Researcher: The target is a DNA-binding MarR family transcriptional regulator from Cellulomonadaceae.

Target sequence: MTSEREHLLDDVQRLEADLAAARLTEQTDSLLASNLTVQQLRALMFVVHRSPLTTGDLAHLLKVAPNVATGIIQRLVERELISRSEDEHDRRVKLLVPTALGRTLLGDVQDSAKLQRRALLENLDDAQLDALRSVLAVLSEAASASVWPAYDALARQHSCACSAGTHAEADATAVAARAAS

Starting minibinder: MRYRFLSPEVIRRIEEIAEETGAFSAETLLKFAQGVAFSARLSAAFEAGDDEAMERILDELQEVRDEARSR

Modeller: Every structure and binding effect here is inferred by computation, not observed.

Researcher: The first mutant changes the binder's glutamate 47 to alanine, in helix 2. Glu47 has no steady contact with the target. Should I worry about binding?

Modeller: No, the prediction leaves binding about the same. Ala47 makes no steady contact either, so the charge probably contributes little. Glu47 stays.

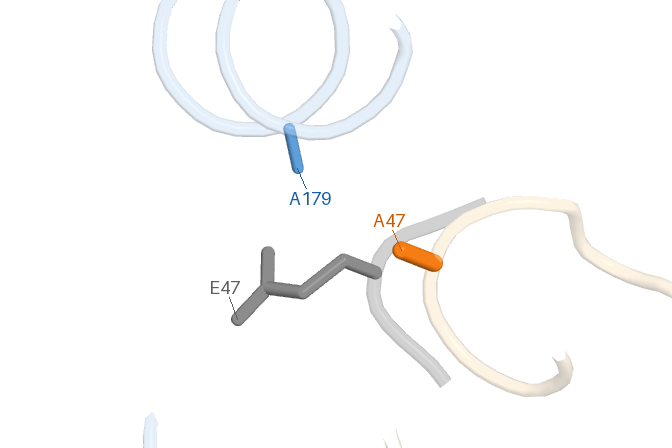
Glutamate 47 to alanine near target Ala179, with the old side chain gray, the new one orange and target residues blue. Each close-up shows one of several predicted models, with close polar atoms joined by dashes; a bond that most other predictions lack is treated as absent in the text.

Researcher: Binder Phe46, also in helix 2, rests against the target's Met45 and Phe46. Which direction does binding move with phenylalanine 46 to histidine?

Modeller: Nowhere; predicted binding stays about flat. His46 touches the same residues, so a more polar ring seems an adequate substitute. The binder keeps Phe46.

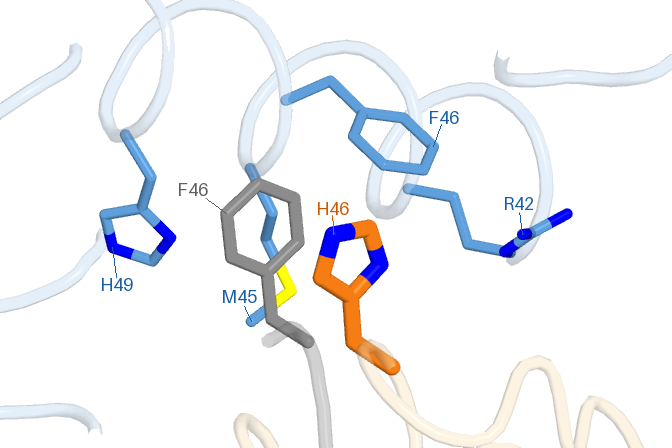
Phenylalanine 46 to histidine, with target Arg42, Met45, Phe46 and His49.

Researcher: Gly35, in the binder's helix 2, makes no lasting target contact. Is glycine 35 to aspartate likely to be harmful?

Modeller: No, it is predicted to be beneficial. Asp35 lies against target Thr25 and Thr28 and hydrogen-bonds to Thr28. It probably helps by giving a threonine-rich surface a polar partner where glycine offered no side chain. This becomes the best design so far.

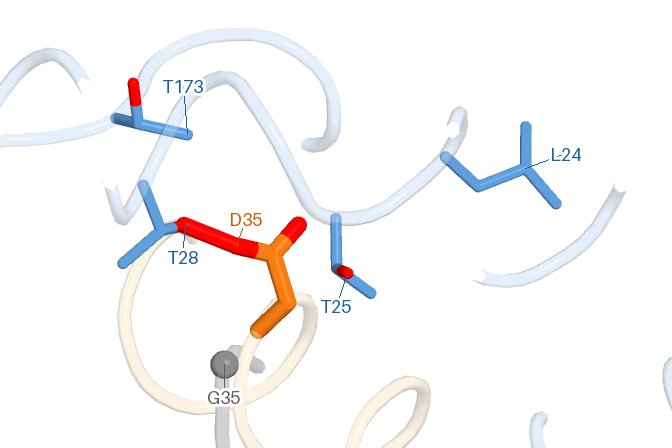
Glycine 35 to aspartate, with target Leu24, Thr25 and Thr28.

Researcher: Binder Met54, in helix 3, leans on target Arg42. I'm worried methionine 54 to tyrosine might wreck binding. Should I be?

Modeller: Yes, binding is predicted to worsen. Tyr54 meets target Val38 instead, and the binder shifts. Its Phe46 gains target Leu41 but loses target Phe46, while its Phe24 and Asp51 lose packing against target Ala21 and Arg42, respectively. A rigid ring may fit poorly where flexible methionine could adapt. Met54 stays.

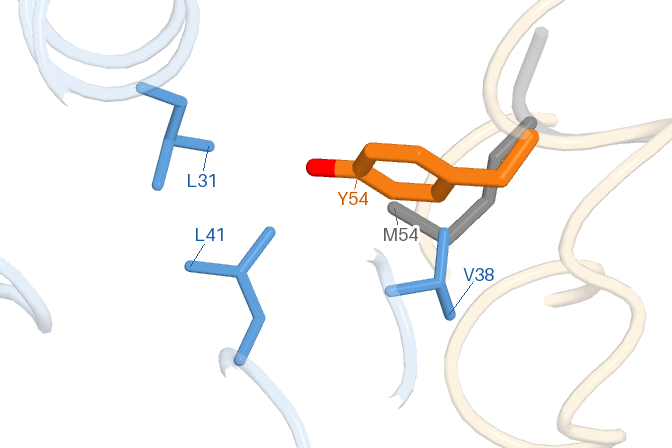
Methionine 54 to tyrosine, with the old binder laid onto the new pose, beside target Leu31, Val38 and Leu41.

Researcher: Binder Phe38, in helix 2, touches target Thr28. Which way does binding go with phenylalanine 38 to leucine?

Modeller: It stays roughly level in the prediction. Leu38 reaches target Gln27, Thr28 and Leu31. Binder Lys31 gains target Thr25, and Asp35 hydrogen-bonds to the target backbone at Glu26 and Gln27. However, binder Thr28 and Arg41 lose their packing with target Asp18 and Trp148. The gains and losses may cancel, and Phe38 is retained.

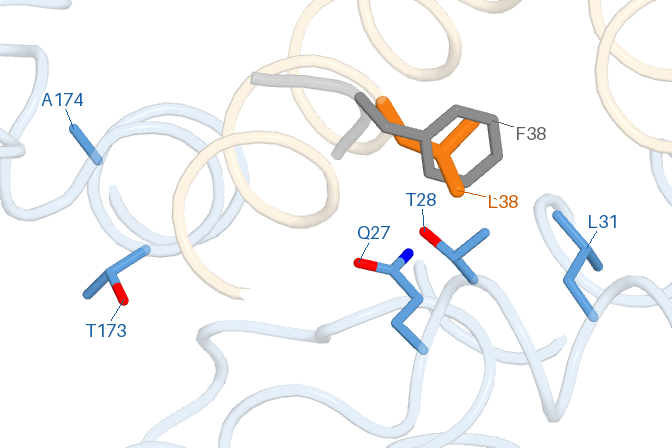
Phenylalanine 38 to leucine, with target Gln27, Thr28 and Leu31.

Researcher: This mutant combines threonine 21 to tryptophan in helix 1 with aspartate 35 to glutamine and leucine 42 to tyrosine in helix 2. Thr21 sits on target Ala131, Asp35 touches target Thr25 and hydrogen-bonds to Thr28, and Leu42 grazes target Leu41. Is the combination likely to hurt?

Modeller: Yes, predicted binding is far worse. The binder can't be placed reliably, so there are no new contacts to interpret. All three side chains grow, which could cause crowding, but no single mutation can be blamed. None is kept.

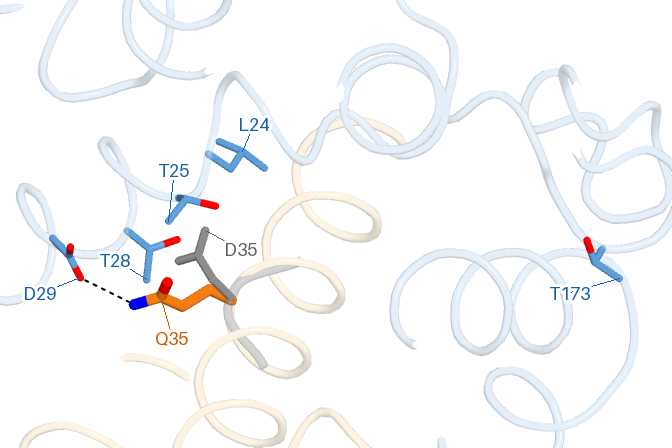
Aspartate 35 to glutamine, with target Leu24, Thr25, Thr28 and Asp29.

Researcher: Now take lysine 31 to arginine in helix 2, with glutamate 55 to glutamine and leucine 61 to glutamate in helix 3. Lys31 brushes target Thr25, Glu55 contacts target Val38, and Leu61 contacts target Leu32. Should I fear for binding?

Modeller: No, together they are expected to enhance it. Arg31 and Gln55 keep the old contacts, while Glu61 touches target Thr28 as well as Leu32. The pose shifts, bringing binder Arg65 against target Thr28 and costing Asp51 its packing with target Arg42. Helix 3 may sit better this way, though the credit can't be divided. All three mutations enter the best design so far.

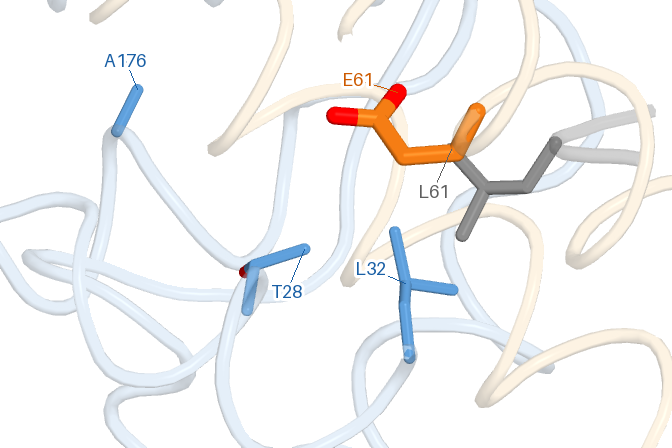
Leucine 61 to glutamate, with target Thr28 and Leu32.

Researcher: Ser7, in a loop before the binder's helix 1, has no consistent target contact. Where does serine 7 to phenylalanine take binding?

Modeller: Downward, by the prediction. Phe7 finds target Tyr151, but the binder moves and its Arg65 loses contact with target Asp29. The new aromatic contact may not compensate for disturbing the interface elsewhere. Ser7 remains.

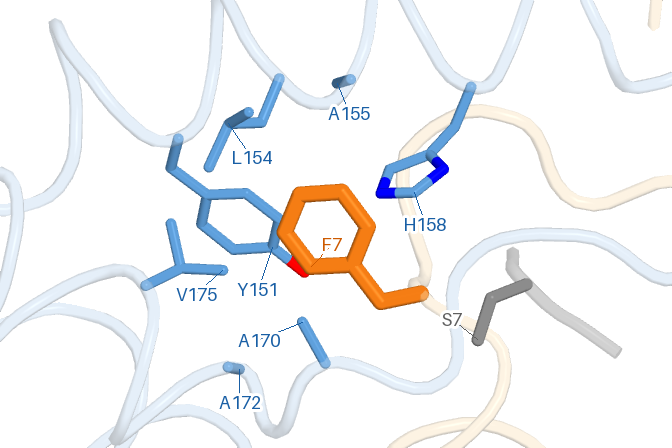
Serine 7 to phenylalanine, with target Tyr151, Leu154, Ala155 and His158.

Researcher: Binder Leu42 only skims target Leu31 and Leu41. Is leucine 42 to isoleucine, with no other mutation, likely to be harmful?

Modeller: Yes, the prediction finds it harmful. Ile42 settles against target Met45 and the pose changes. Isoleucine is just as hydrophobic but branches nearer the backbone, so shape is the likely issue. Leu42 is kept.

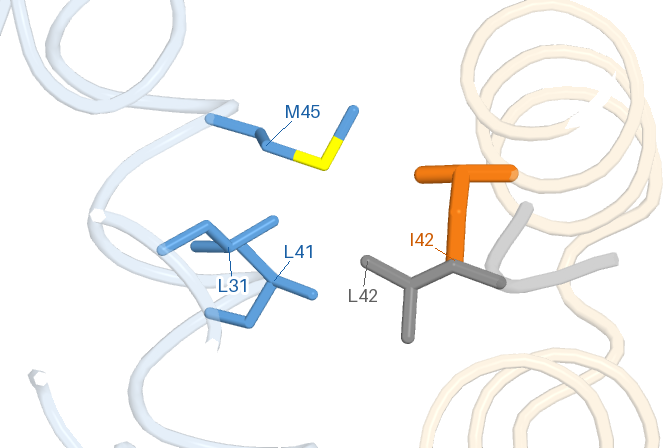
Leucine 42 to isoleucine, with target Leu31, Leu41 and Met45.

Researcher: Val36, in the binder's helix 2, nestles against target Leu136, Leu139 and Val175. Should valine 36 to leucine worry me?

Modeller: No, it seems to leave modelled binding alone. Leu36 keeps both target leucines, though not Val175. This hydrophobic patch apparently accepts the extra carbon without rewarding it. Val36 stays.

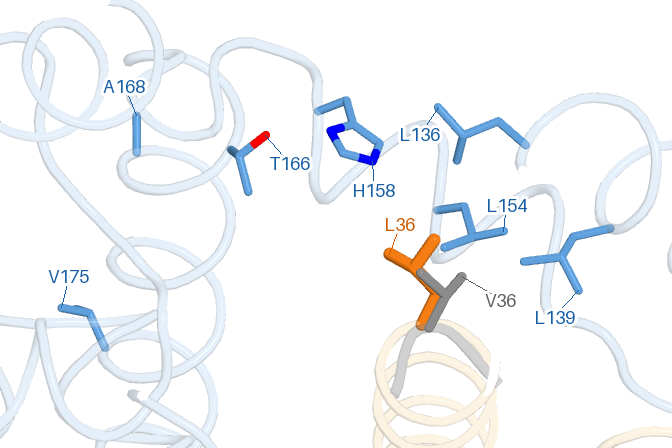
Valine 36 to leucine, with target Leu136, Leu139 and Val175.

Researcher: Binder Ser39, in the same helix, has no steady target partner. Which direction does binding move with serine 39 to methionine?

Modeller: The prediction moves downward. Met39 makes only glancing contact with target Gln27, Thr28, Leu31 and Leu106. The binder shifts, and its Arg65 parts from target Asp29. The longer side chain may displace the binder without finding a snug fit. Ser39 stays.

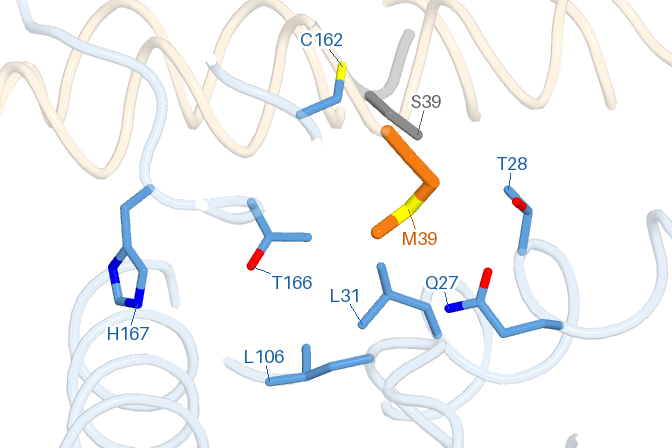
Serine 39 to methionine, with target Gln27, Thr28, Leu31 and Leu106.

Researcher: The binder's own Thr28, in helix 2, touches target Asp18 and hydrogen-bonds to it. Is threonine 28 to serine likely to do harm?

Modeller: No, it is predicted to help. Ser28 keeps both the packing and the hydrogen bond, so the contacts don't explain the gain. Losing the methyl group might let the hydroxyl orient more freely. This is now the best design so far.

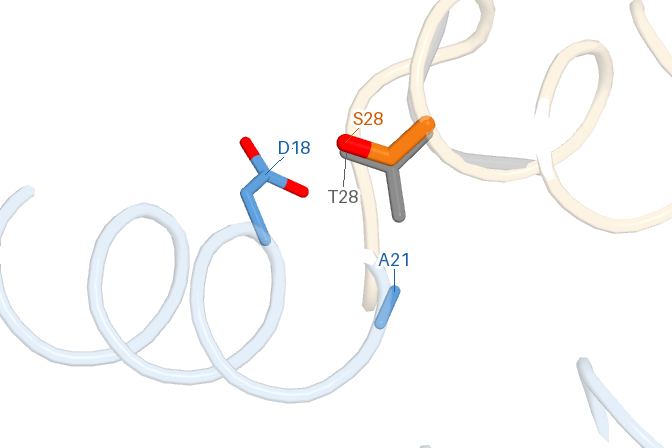
Threonine 28 to serine, with target Asp18 and Ala21.

Researcher: Binder Asp51, in helix 3, touches target Val38 and forms a salt bridge with target Arg42. Could aspartate 51 to serine wreck binding?

Modeller: Yes, binding is predicted to worsen sharply. Ser51 hardly reaches either residue, and the pose shifts. A short, neutral side chain can't pair with arginine's positive charge, which suggests the salt bridge anchors this helix. Asp51 is retained.

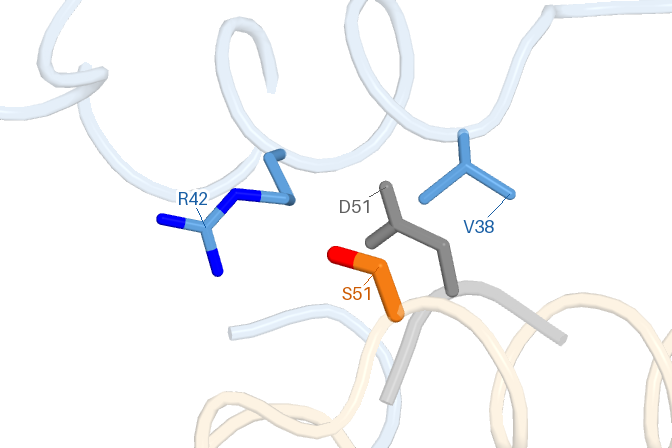
Aspartate 51 to serine, with target Val38 and Arg42.

Researcher: Binder Asp35 rests on target Thr25 and hydrogen-bonds to target Thr28. Which way does aspartate 35 to leucine send binding?

Modeller: Steeply downward in the prediction. Leu35 touches both threonines but can't form that hydrogen bond. The binder shifts, and its Gln62 and Arg65 lose target Leu32 and Thr28, respectively. Since aspartate also outperforms glycine, its polar chemistry probably matters more than simply filling the space. Asp35 stays.

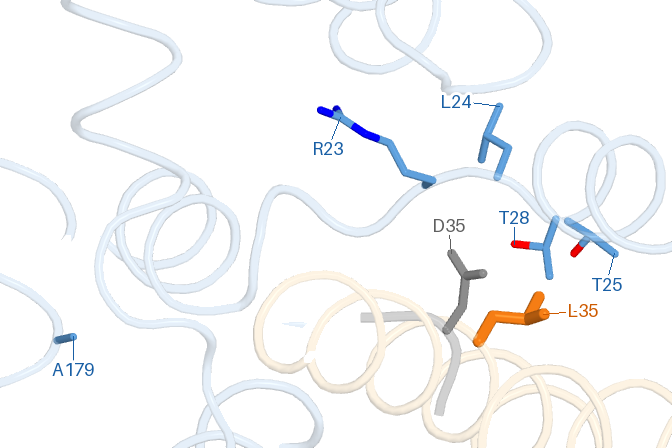
Aspartate 35 to leucine, with target Leu24, Thr25 and Thr28.

Researcher: Consider phenylalanine 46 to leucine and glutamate 47 to leucine, with glycine 49 to proline in the following loop. Binder Phe46 touches target Arg42, Met45 and Phe46, and its backbone hydrogen-bonds to Arg42. Glu47 has no steady contact, and Gly49 grazes Arg42. Is this mutant likely to be harmful?

Modeller: Yes, it is expected to be very harmful. Leu46 retains only target Met45, while Leu47 meets target Gln157 and Pro49 meets target Arg42. The pose shifts: binder Phe24 loses target Ala21, and binder Ser25 loses its hydrogen bonds to target Asp18. Removing the ring or stiffening the loop could be responsible, but the effects can't be separated. None is carried forward.

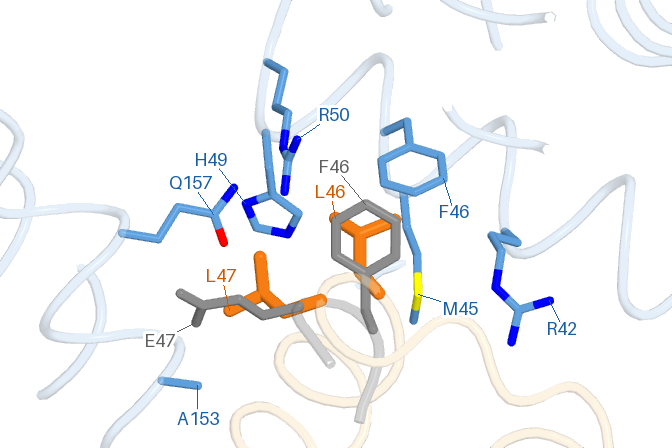
Phenylalanine 46 to leucine and glutamate 47 to leucine, with target Arg42, Met45, Phe46 and Gln157.

Researcher: Which design is best overall?

Modeller: The one combining threonine 28 to serine, lysine 31 to arginine, glycine 35 to aspartate, glutamate 55 to glutamine and leucine 61 to glutamate. It is predicted to bind far better than the start, with a confidently modelled interface.

Final sequence: MRYRFLSPEVIRRIEEIAEETGAFSAESLLRFAQDVAFSARLSAAFEAGDDEAMQRILDEEQEVRDEARSR

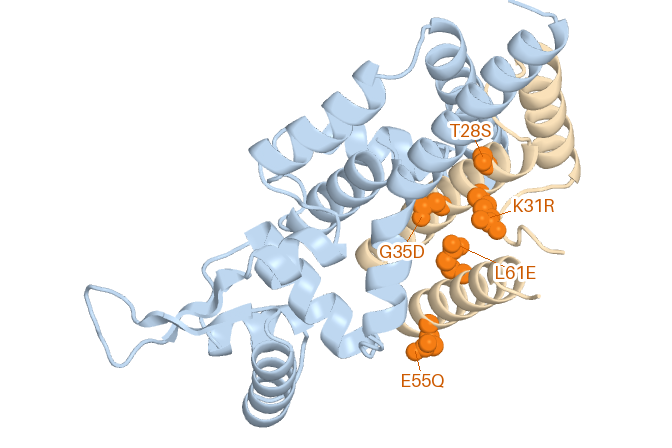
The final complex, with the target pale blue, the binder pale orange and side chains that differ from the start as orange spheres.

Researcher: What does this target want from a binder?

Modeller: The predictions favor hydrophobic packing held in place by specific polar contacts. Binder Val10, Ile14, Ile17, Phe24, Leu29, Phe32, Ala33 and Val36 cover the target helix from Ala131 to Leu139, although of these only Val36 is varied here. Binder Met54 and Leu58 meet target Leu41, and a ring at 46, phenylalanine or histidine, suits target Met45 and Phe46.

The clearest polar preferences are aspartate at 35 for target Thr28 and aspartate at 51 for target Arg42. Serine is favored over threonine at 28, facing target Asp18. The final model also pairs binder Arg13 with target Glu141, and binder Arg65 and Arg69 with target Asp29.

The predictions disfavor leucine at 35, serine at 51, isoleucine at 42, and the bulkier residues tried at 7, 39 and 54. Each of those shifts the pose, and a new contact can come at the expense of existing ones.